Mutational analysis of a minibinder against RimI

The target is ribosomal protein S18 acetylase RimI from Bacillaceae.

Target sequence: MKKEVNEVQEINTSVLPFSIRELLAYAISVNKIDAEYELYKQLENRKLYGYKQNEKFIGCIGIELTEQQGCEIKQIAVSPFERGAGIGKRMINFIMLKHSLSLISAETDQDAVSFYKRIGFCVTSIGEKYPGVERFWCECLITEKVK

Starting binder sequence: RISHYERAVAILEEYLDSGNLEKALEILSENGIKLENIRQIIPVKDDDDDNIRSFFFRYVDDDGKESIYELIFDSKTGEFELIKLD

Predicted complex (target, then binder):
Amino acid sequence: MKKEVNEVQEINTSVLPFSIRELLAYAISVNKIDAEYELYKQLENRKLYGYKQNEKFIGCIGIELTEQQGCEIKQIAVSPFERGAGIGKRMINFIMLKHSLSLISAETDQDAVSFYKRIGFCVTSIGEKYPGVERFWCECLITEKVK
Amino acid sequence: RISHYERAVAILEEYLDSGNLEKALEILSENGIKLENIRQIIPVKDDDDDNIRSFFFRYVDDDGKESIYELIFDSKTGEFELIKLD
Repeated sequence: MKKEVNEVQEINTSVLPFSIRELLAYAISVNKIDAEYELYKQLENRKLYGYKQNEKFIGCIGIELTEQQGCEIKQIAVSPFERGAGIGKRMINFIMLKHSLSLISAETDQDAVSFYKRIGFCVTSIGEKYPGVERFWCECLITEKVK
Repeated sequence: RISHYERAVAILEEYLDSGNLEKALEILSENGIKLENIRQIIPVKDDDDDNIRSFFFRYVDDDGKESIYELIFDSKTGEFELIKLD
């Protein structure tokens, strides 16, 4: 076993770190990144976290906190070379505990459905948002009480 | 009502035999983790590797500062790793 230095940090700096910009580009159109980051900086219910391993950001997760201790994942991305190592699941479990969530949800595509199913989300098709592009709603209820 | 200590041990015992539980408690103690300060613990299995079990927990130290940890168990090697995530 090797020791790795792992840390999840909230990203709210005036200038978006370049490594986080690169990660967000996997999840949203490049021309929308700056506007999305402004929402994270301005809105109290929007939080962006970077997953740092050995001083390098290799993942990110952006969320929108909702009523009744709910949360929607708006963006989640892991560097291609680090995919399959459980980093996405770790980020999701981090935010579940960090914000004492009762419900976490996401809207996703066919490519990511298996990821959400493996970590315990219930997945429901919501039809084609665009012709030929099926979308899915993923939900996970967190029933263990905090405190 | 059971203590935070008893609840944390009960969850760990559900997934760890007595020898591995003793190892888990040792690594937690070596890193300054008091079981009575664990507020929530979530066991998480690795669907890609049946040998890996994680326990994510929210910790409140004696000063009231909250932190999130992951305790990772590899049943193949018998080894634990503790990660402070924030």

All structures and binding outcomes here are computed predictions, not measurements.

1. The glutamate 70 to glutamine variant is predicted to bind less strongly than its parent, the starting design. Binder Glu70, on strand 3, forms a salt bridge with target Arg90. Glutamine still hydrogen-bonds to the arginine and rests against it, which suggests that the negative charge itself matters.

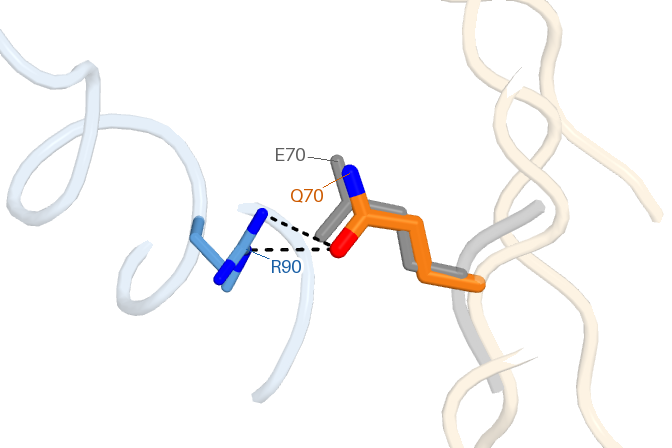
Glutamate 70 to glutamine, with the old side chain gray, the new one orange and target Arg90 blue. In every panel, a dashed line is a polar contact in that particular model; the description keeps to bonds found in a majority of the models.

2. This trial evaluates histidine 4 to asparagine with glutamate 26 to alanine. The binder is predicted to bind more strongly and becomes the parent. Neither position, on helices 1 and 2 respectively, holds a steady target contact before or after. Binder Arg58 gains packing against target Leu97, but the contacts do not show how either mutation helps.

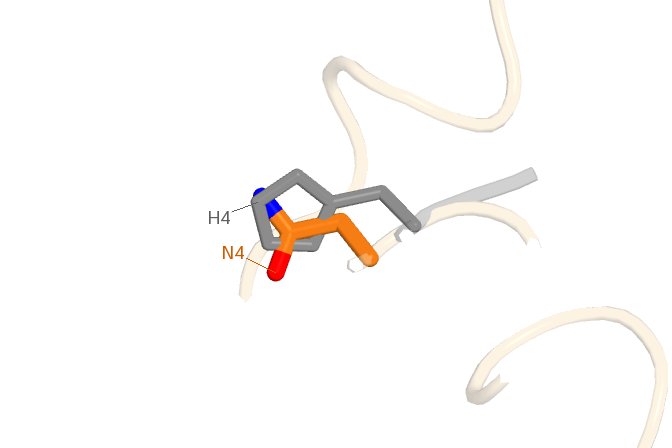
Histidine 4 to asparagine, with no target residue near enough to draw.

3. If proline 43 is mutated to leucine and valine 44 to glutamine, predicted binding stays about level, and the parent is retained. In this loop, Leu43 only grazes target residues 144 to 146. Gln44 keeps valine's packing against target Lys89 and adds a hydrogen bond to target Asn93, without evident net benefit.

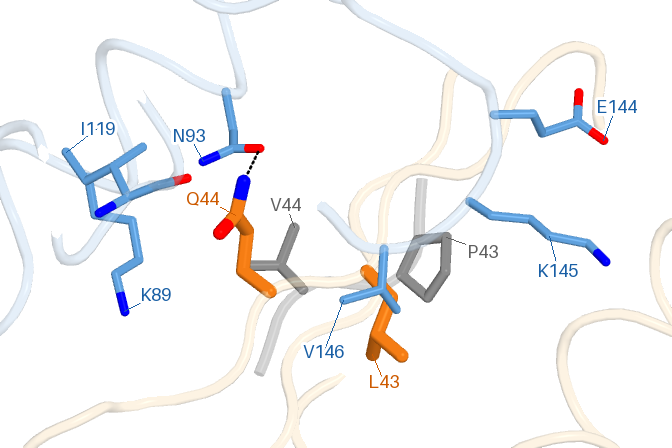
Proline 43 to leucine and valine 44 to glutamine, with target Lys89, Asn93 and Glu144 to Val146.

4. The variant with phenylalanine 57 to valine and lysine 84 to serine is expected to bind less strongly than the parent. Before and after, these strand positions only brush target Leu97 and Asn6, respectively. Binder Asp86 loses its salt bridge to target Lys98, so the cost may be indirect.

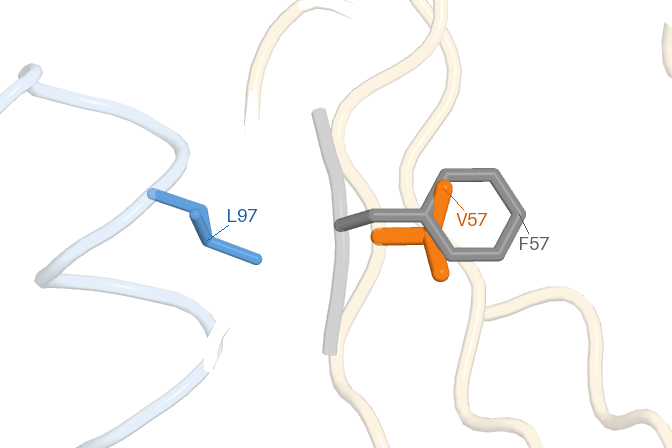
Phenylalanine 57 to valine, with target Leu97.

5. Arginine 7 to leucine is evaluated with glutamine 40 to arginine. Modelled binding roughly matches that of the parent, which is kept. On helix 1, position 7 trades its salt bridge with target Glu144 for packing against target Lys145. On strand 1, Arg40 preserves the contact with target Leu97 and forms its own bridge to Glu144, so the mutations may offset each other.

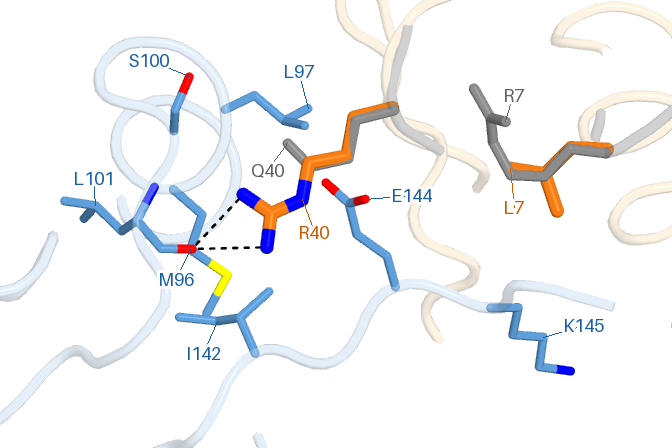
Arginine 7 to leucine and glutamine 40 to arginine, with target Leu97, Leu101, Ile142, Glu144 and Lys145.

6. If glutamine 40 is mutated to alanine, predicted binding falls far below the parent's. Glutamine lies against target Leu97, which alanine's methyl group hardly reaches, and binder Leu85 also loses its packing against target Arg90. In this parent, position 40 appears to need a long side chain.

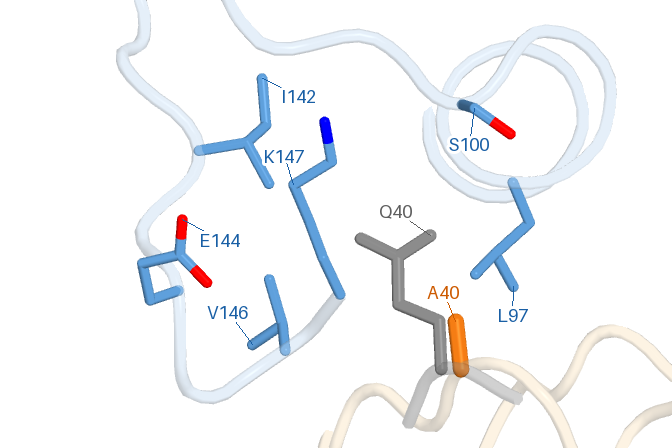
Glutamine 40 to alanine, with target Leu97, Glu144 and Val146.

7. The valine 44 to serine variant is predicted to bind about as strongly as the parent and is not carried forward. Valine's packing against target Lys89 gives way to glancing contacts with target Lys89 and Asn93. As in trial 3, this loop position seems not to require a hydrophobic residue.

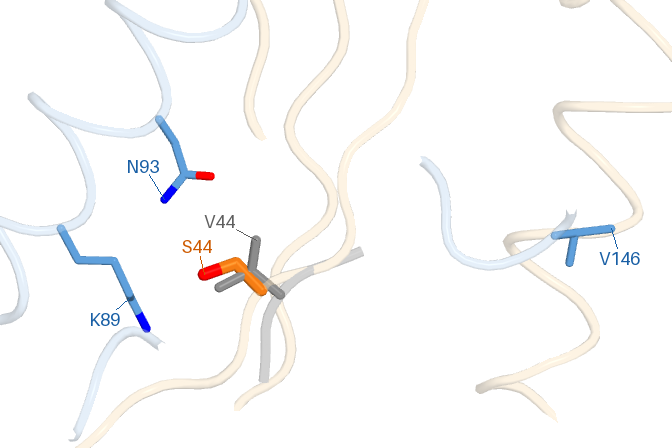
Valine 44 to serine, with target Lys89, Asn93 and Val146.

8. This trial pairs glutamine 40 to alanine with aspartate 47 to glutamate. The binder is predicted to bind far more weakly than the parent. Loop residue Asp47 lies against target Arg118, whereas the longer glutamate forms salt bridges with both Arg118 and target Lys89. However, the binder shifts and position 40 again loses its hold on target Leu97, for which the new bridges apparently do not compensate.

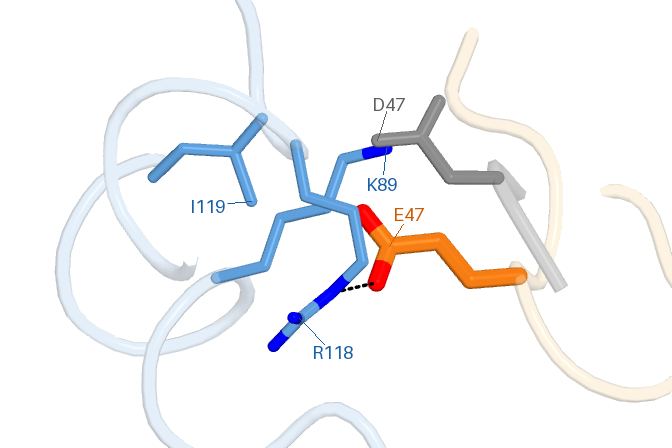
Aspartate 47 to glutamate, with target Lys89, Arg118 and Ile119.

9. If glutamate 14 is mutated to methionine and aspartate 46 to serine, computed binding drops below the parent's. Glu14 on helix 1 and Asp46 in the loop lightly touch target Lys145 and Lys89, respectively, and neither replacement keeps a steady contact. Removing acids near these lysines may weaken electrostatic attraction.

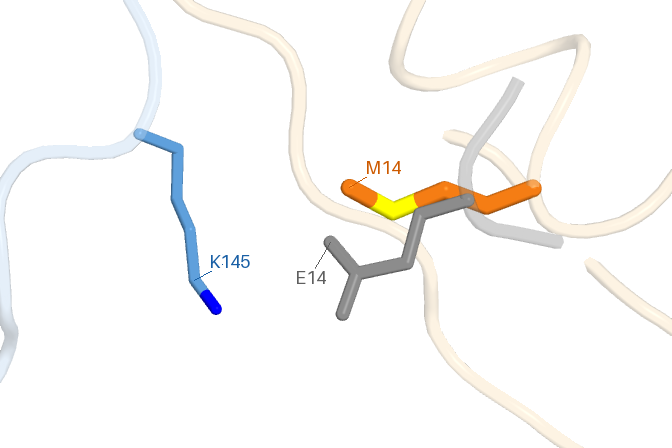
Glutamate 14 to methionine, with target Lys145.

10. The variant with isoleucine 41 to glycine, glutamate 81 to glutamine and leucine 85 to valine is expected to bind far less strongly than the parent. Strand positions 41 and 81 gain only marginal contacts. Near the binder's C-terminus, Val85 keeps the backbone hydrogen bond to target Val8 but no longer packs against target Arg90. The binder shifts, and its Phe56 loses packing with target Asn93. Either the shorter valine or glycine's flexibility could contribute.

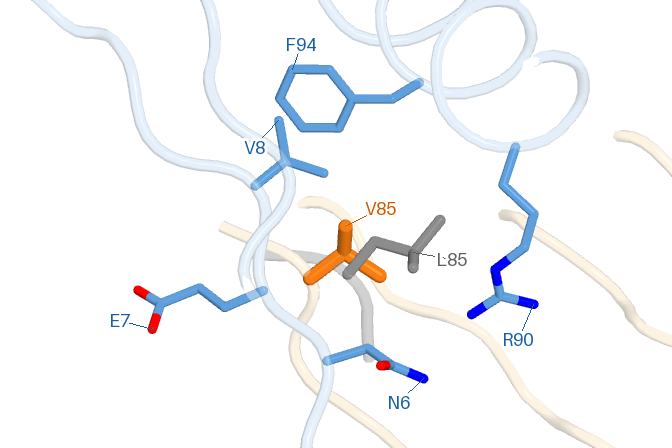
Leucine 85 to valine, with target Val8, Arg90 and Phe94.

11. Glutamate 14 to lysine, serine 18 to proline and arginine 53 to methionine are evaluated together. Predicted binding about equals that of the parent, which is retained. Position 14 loses its faint contact with target Lys145, while positions 18 (helix 2) and 53 (strand 2) remain off the interface. The tolerated charge reversal argues against blaming trial 9 on the charge of Glu14 alone.

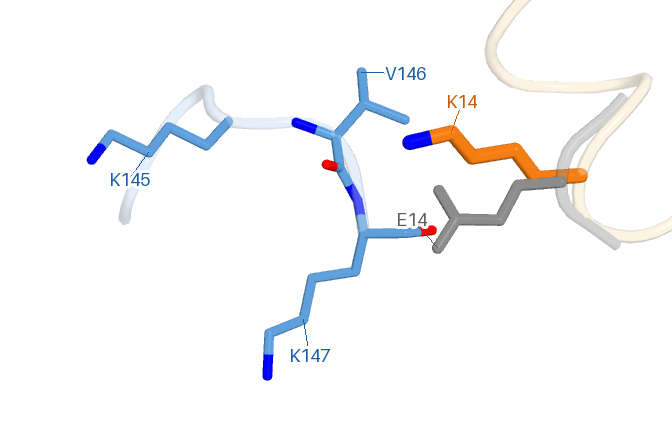
Glutamate 14 to lysine, with target Lys145, Val146 and Lys147.

12. If arginine 7 is mutated to glutamine, glutamine 40 to alanine and lysine 45 to proline, predicted binding goes up, and this design becomes the parent. Position 7 exchanges its salt bridge with target Glu144 for packing against target Val146, position 40 moves from target Leu97 to Glu144, and loop position 45 loses its backbone hydrogen bond to target Lys89. The binder shifts, and its Ile41 gains a backbone-to-backbone hydrogen bond with target Lys145 and packs against Val146. This new grip on the target's C-terminal tail may explain why alanine is accommodated here, unlike in trials 6 and 8, although no single mutation can be credited.

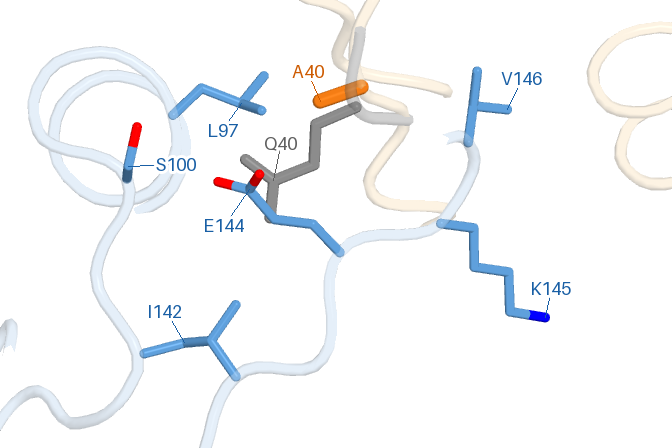
Glutamine 40 to alanine, with target Leu97, Glu144, Lys145 and Val146.

13. The variant with isoleucine 41 to tyrosine, isoleucine 42 to methionine and aspartate 49 to tryptophan is predicted to bind far less strongly than the parent. Tyr41 keeps the backbone bond but loses packing with target Val146. In the loop, Met42 trades target Leu97 for Asn93, and Trp49 loses aspartate's slight contact with target Arg118. Poorer hydrophobic packing is a plausible cause, but the mutations cannot be separated.

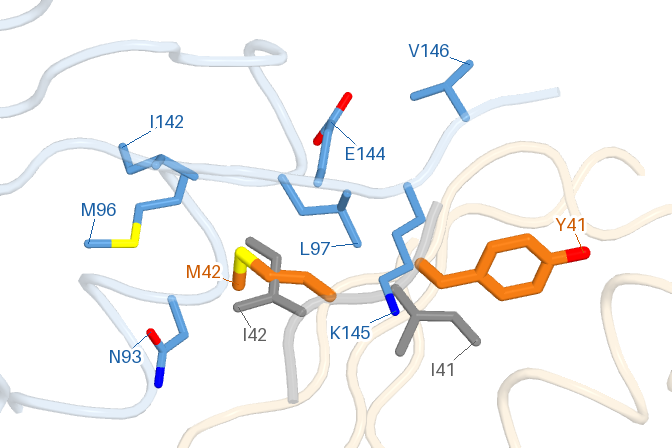
Isoleucine 41 to tyrosine and isoleucine 42 to methionine, with target Asn93, Met96, Leu97, Lys145 and Val146.

14. This trial evaluates alanine 8 to serine, phenylalanine 56 to tyrosine and leucine 85 to tyrosine. The binder is expected to bind far more weakly than the parent. In the parent, Ala8 skims target Val146, Phe56 lies against target Arg90 and Asn93, and Leu85 against target Val8, Arg90 and Phe94. The larger, more polar tyrosines may fit poorly, but the variant cannot be placed reliably on the target, so its contacts are unknown.

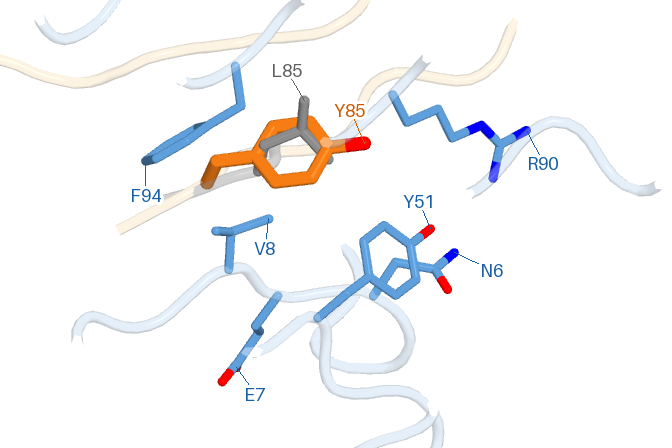
Leucine 85 to tyrosine, with target Val8, Tyr51, Arg90 and Phe94.

15. If arginine 58 is mutated to lysine, isoleucine 68 to valine and leucine 85 to isoleucine, modelled binding falls below the parent's. On strand 2, Lys58 keeps hydrogen bonds to target Ser100 and the Leu97 backbone but lacks arginine's salt bridge to target Glu144. On strand 3, Val68 loses packing with target Lys98, while Ile85 retains leucine's contacts. Binder Ile41 also loses its backbone bond to the target's tail. Shorter reach at positions 58 and 68 may be responsible.

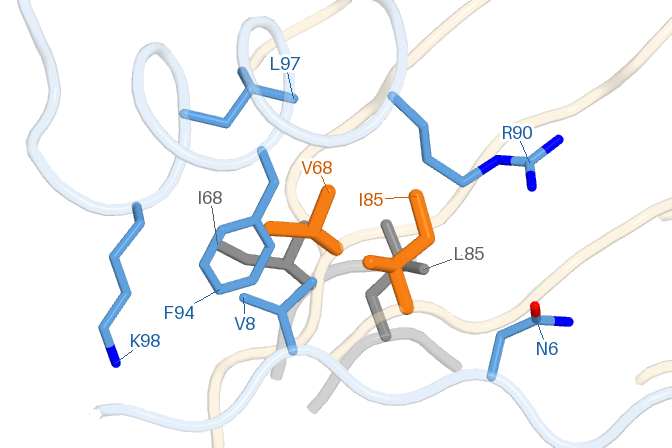
Isoleucine 68 to valine and leucine 85 to isoleucine, with target Val8, Arg90, Phe94, Leu97 and Lys98.

16. The isoleucine 42 to leucine variant is predicted to bind more strongly than the parent and is kept. Leucine retains packing against target Met96 and Leu97 and adds target Asn93, suggesting that branching farther from the backbone suits this helix surface. Binder Pro43 and Arg58 gain packing with target Thr143 and Leu97, respectively, although other contacts lapse, including binder Glu14's salt bridge to target Lys145.

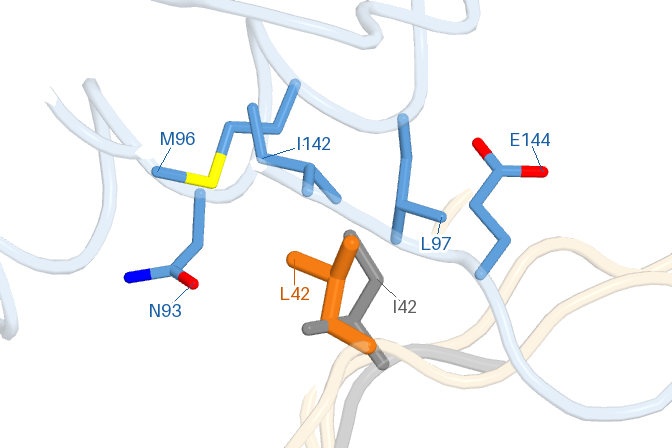
Isoleucine 42 to leucine, with target Asn93, Met96 and Leu97.

The best design overall is that of trial 16, which also carries the mutations of trials 2 and 12. It is predicted to bind far more strongly than the starting design, with a confidently modelled interface.

Final binder sequence: RISNYEQAVAILEEYLDSGNLEKALAILSENGIKLENIRAILPVPDDDDDNIRSFFFRYVDDDGKESIYELIFDSKTGEFELIKLD

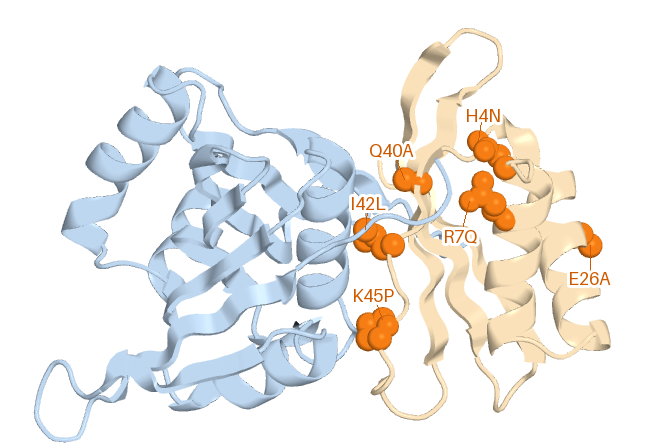
The final complex, with the target pale blue, the binder pale orange and side chains that differ from the start as orange spheres.

The predictions favor hydrophobic cover for the target helix spanning Lys89 to Lys98, supplied by binder Leu42, Phe56, Ile68 and Leu85, with the Leu85 backbone bonded to target Val8. They also favor holding the target's tail, where binder Ile41 pairs with the Lys145 backbone and joins binder Asn4 and Gln7 against Val146. Complementary charges surround this packing: binder Glu70, Asp86, Asp48, Asp49 and Arg58 pair with target Arg90, Lys98, Lys89, Arg118 and Glu144, respectively. Single mutations directly support leucine at binder position 42 and an acid at 70, while position 44 tolerates polar residues.

In the binder, the predictions disfavor neutralizing Glu70, and placing alanine at 40 without the accompanying mutations at 7 and 45. Less certainly, because the mutations come in groups, they disfavor glycine or tyrosine at 41, tyrosine at 56, shorter side chains at 58 and 68, and replacing Leu85.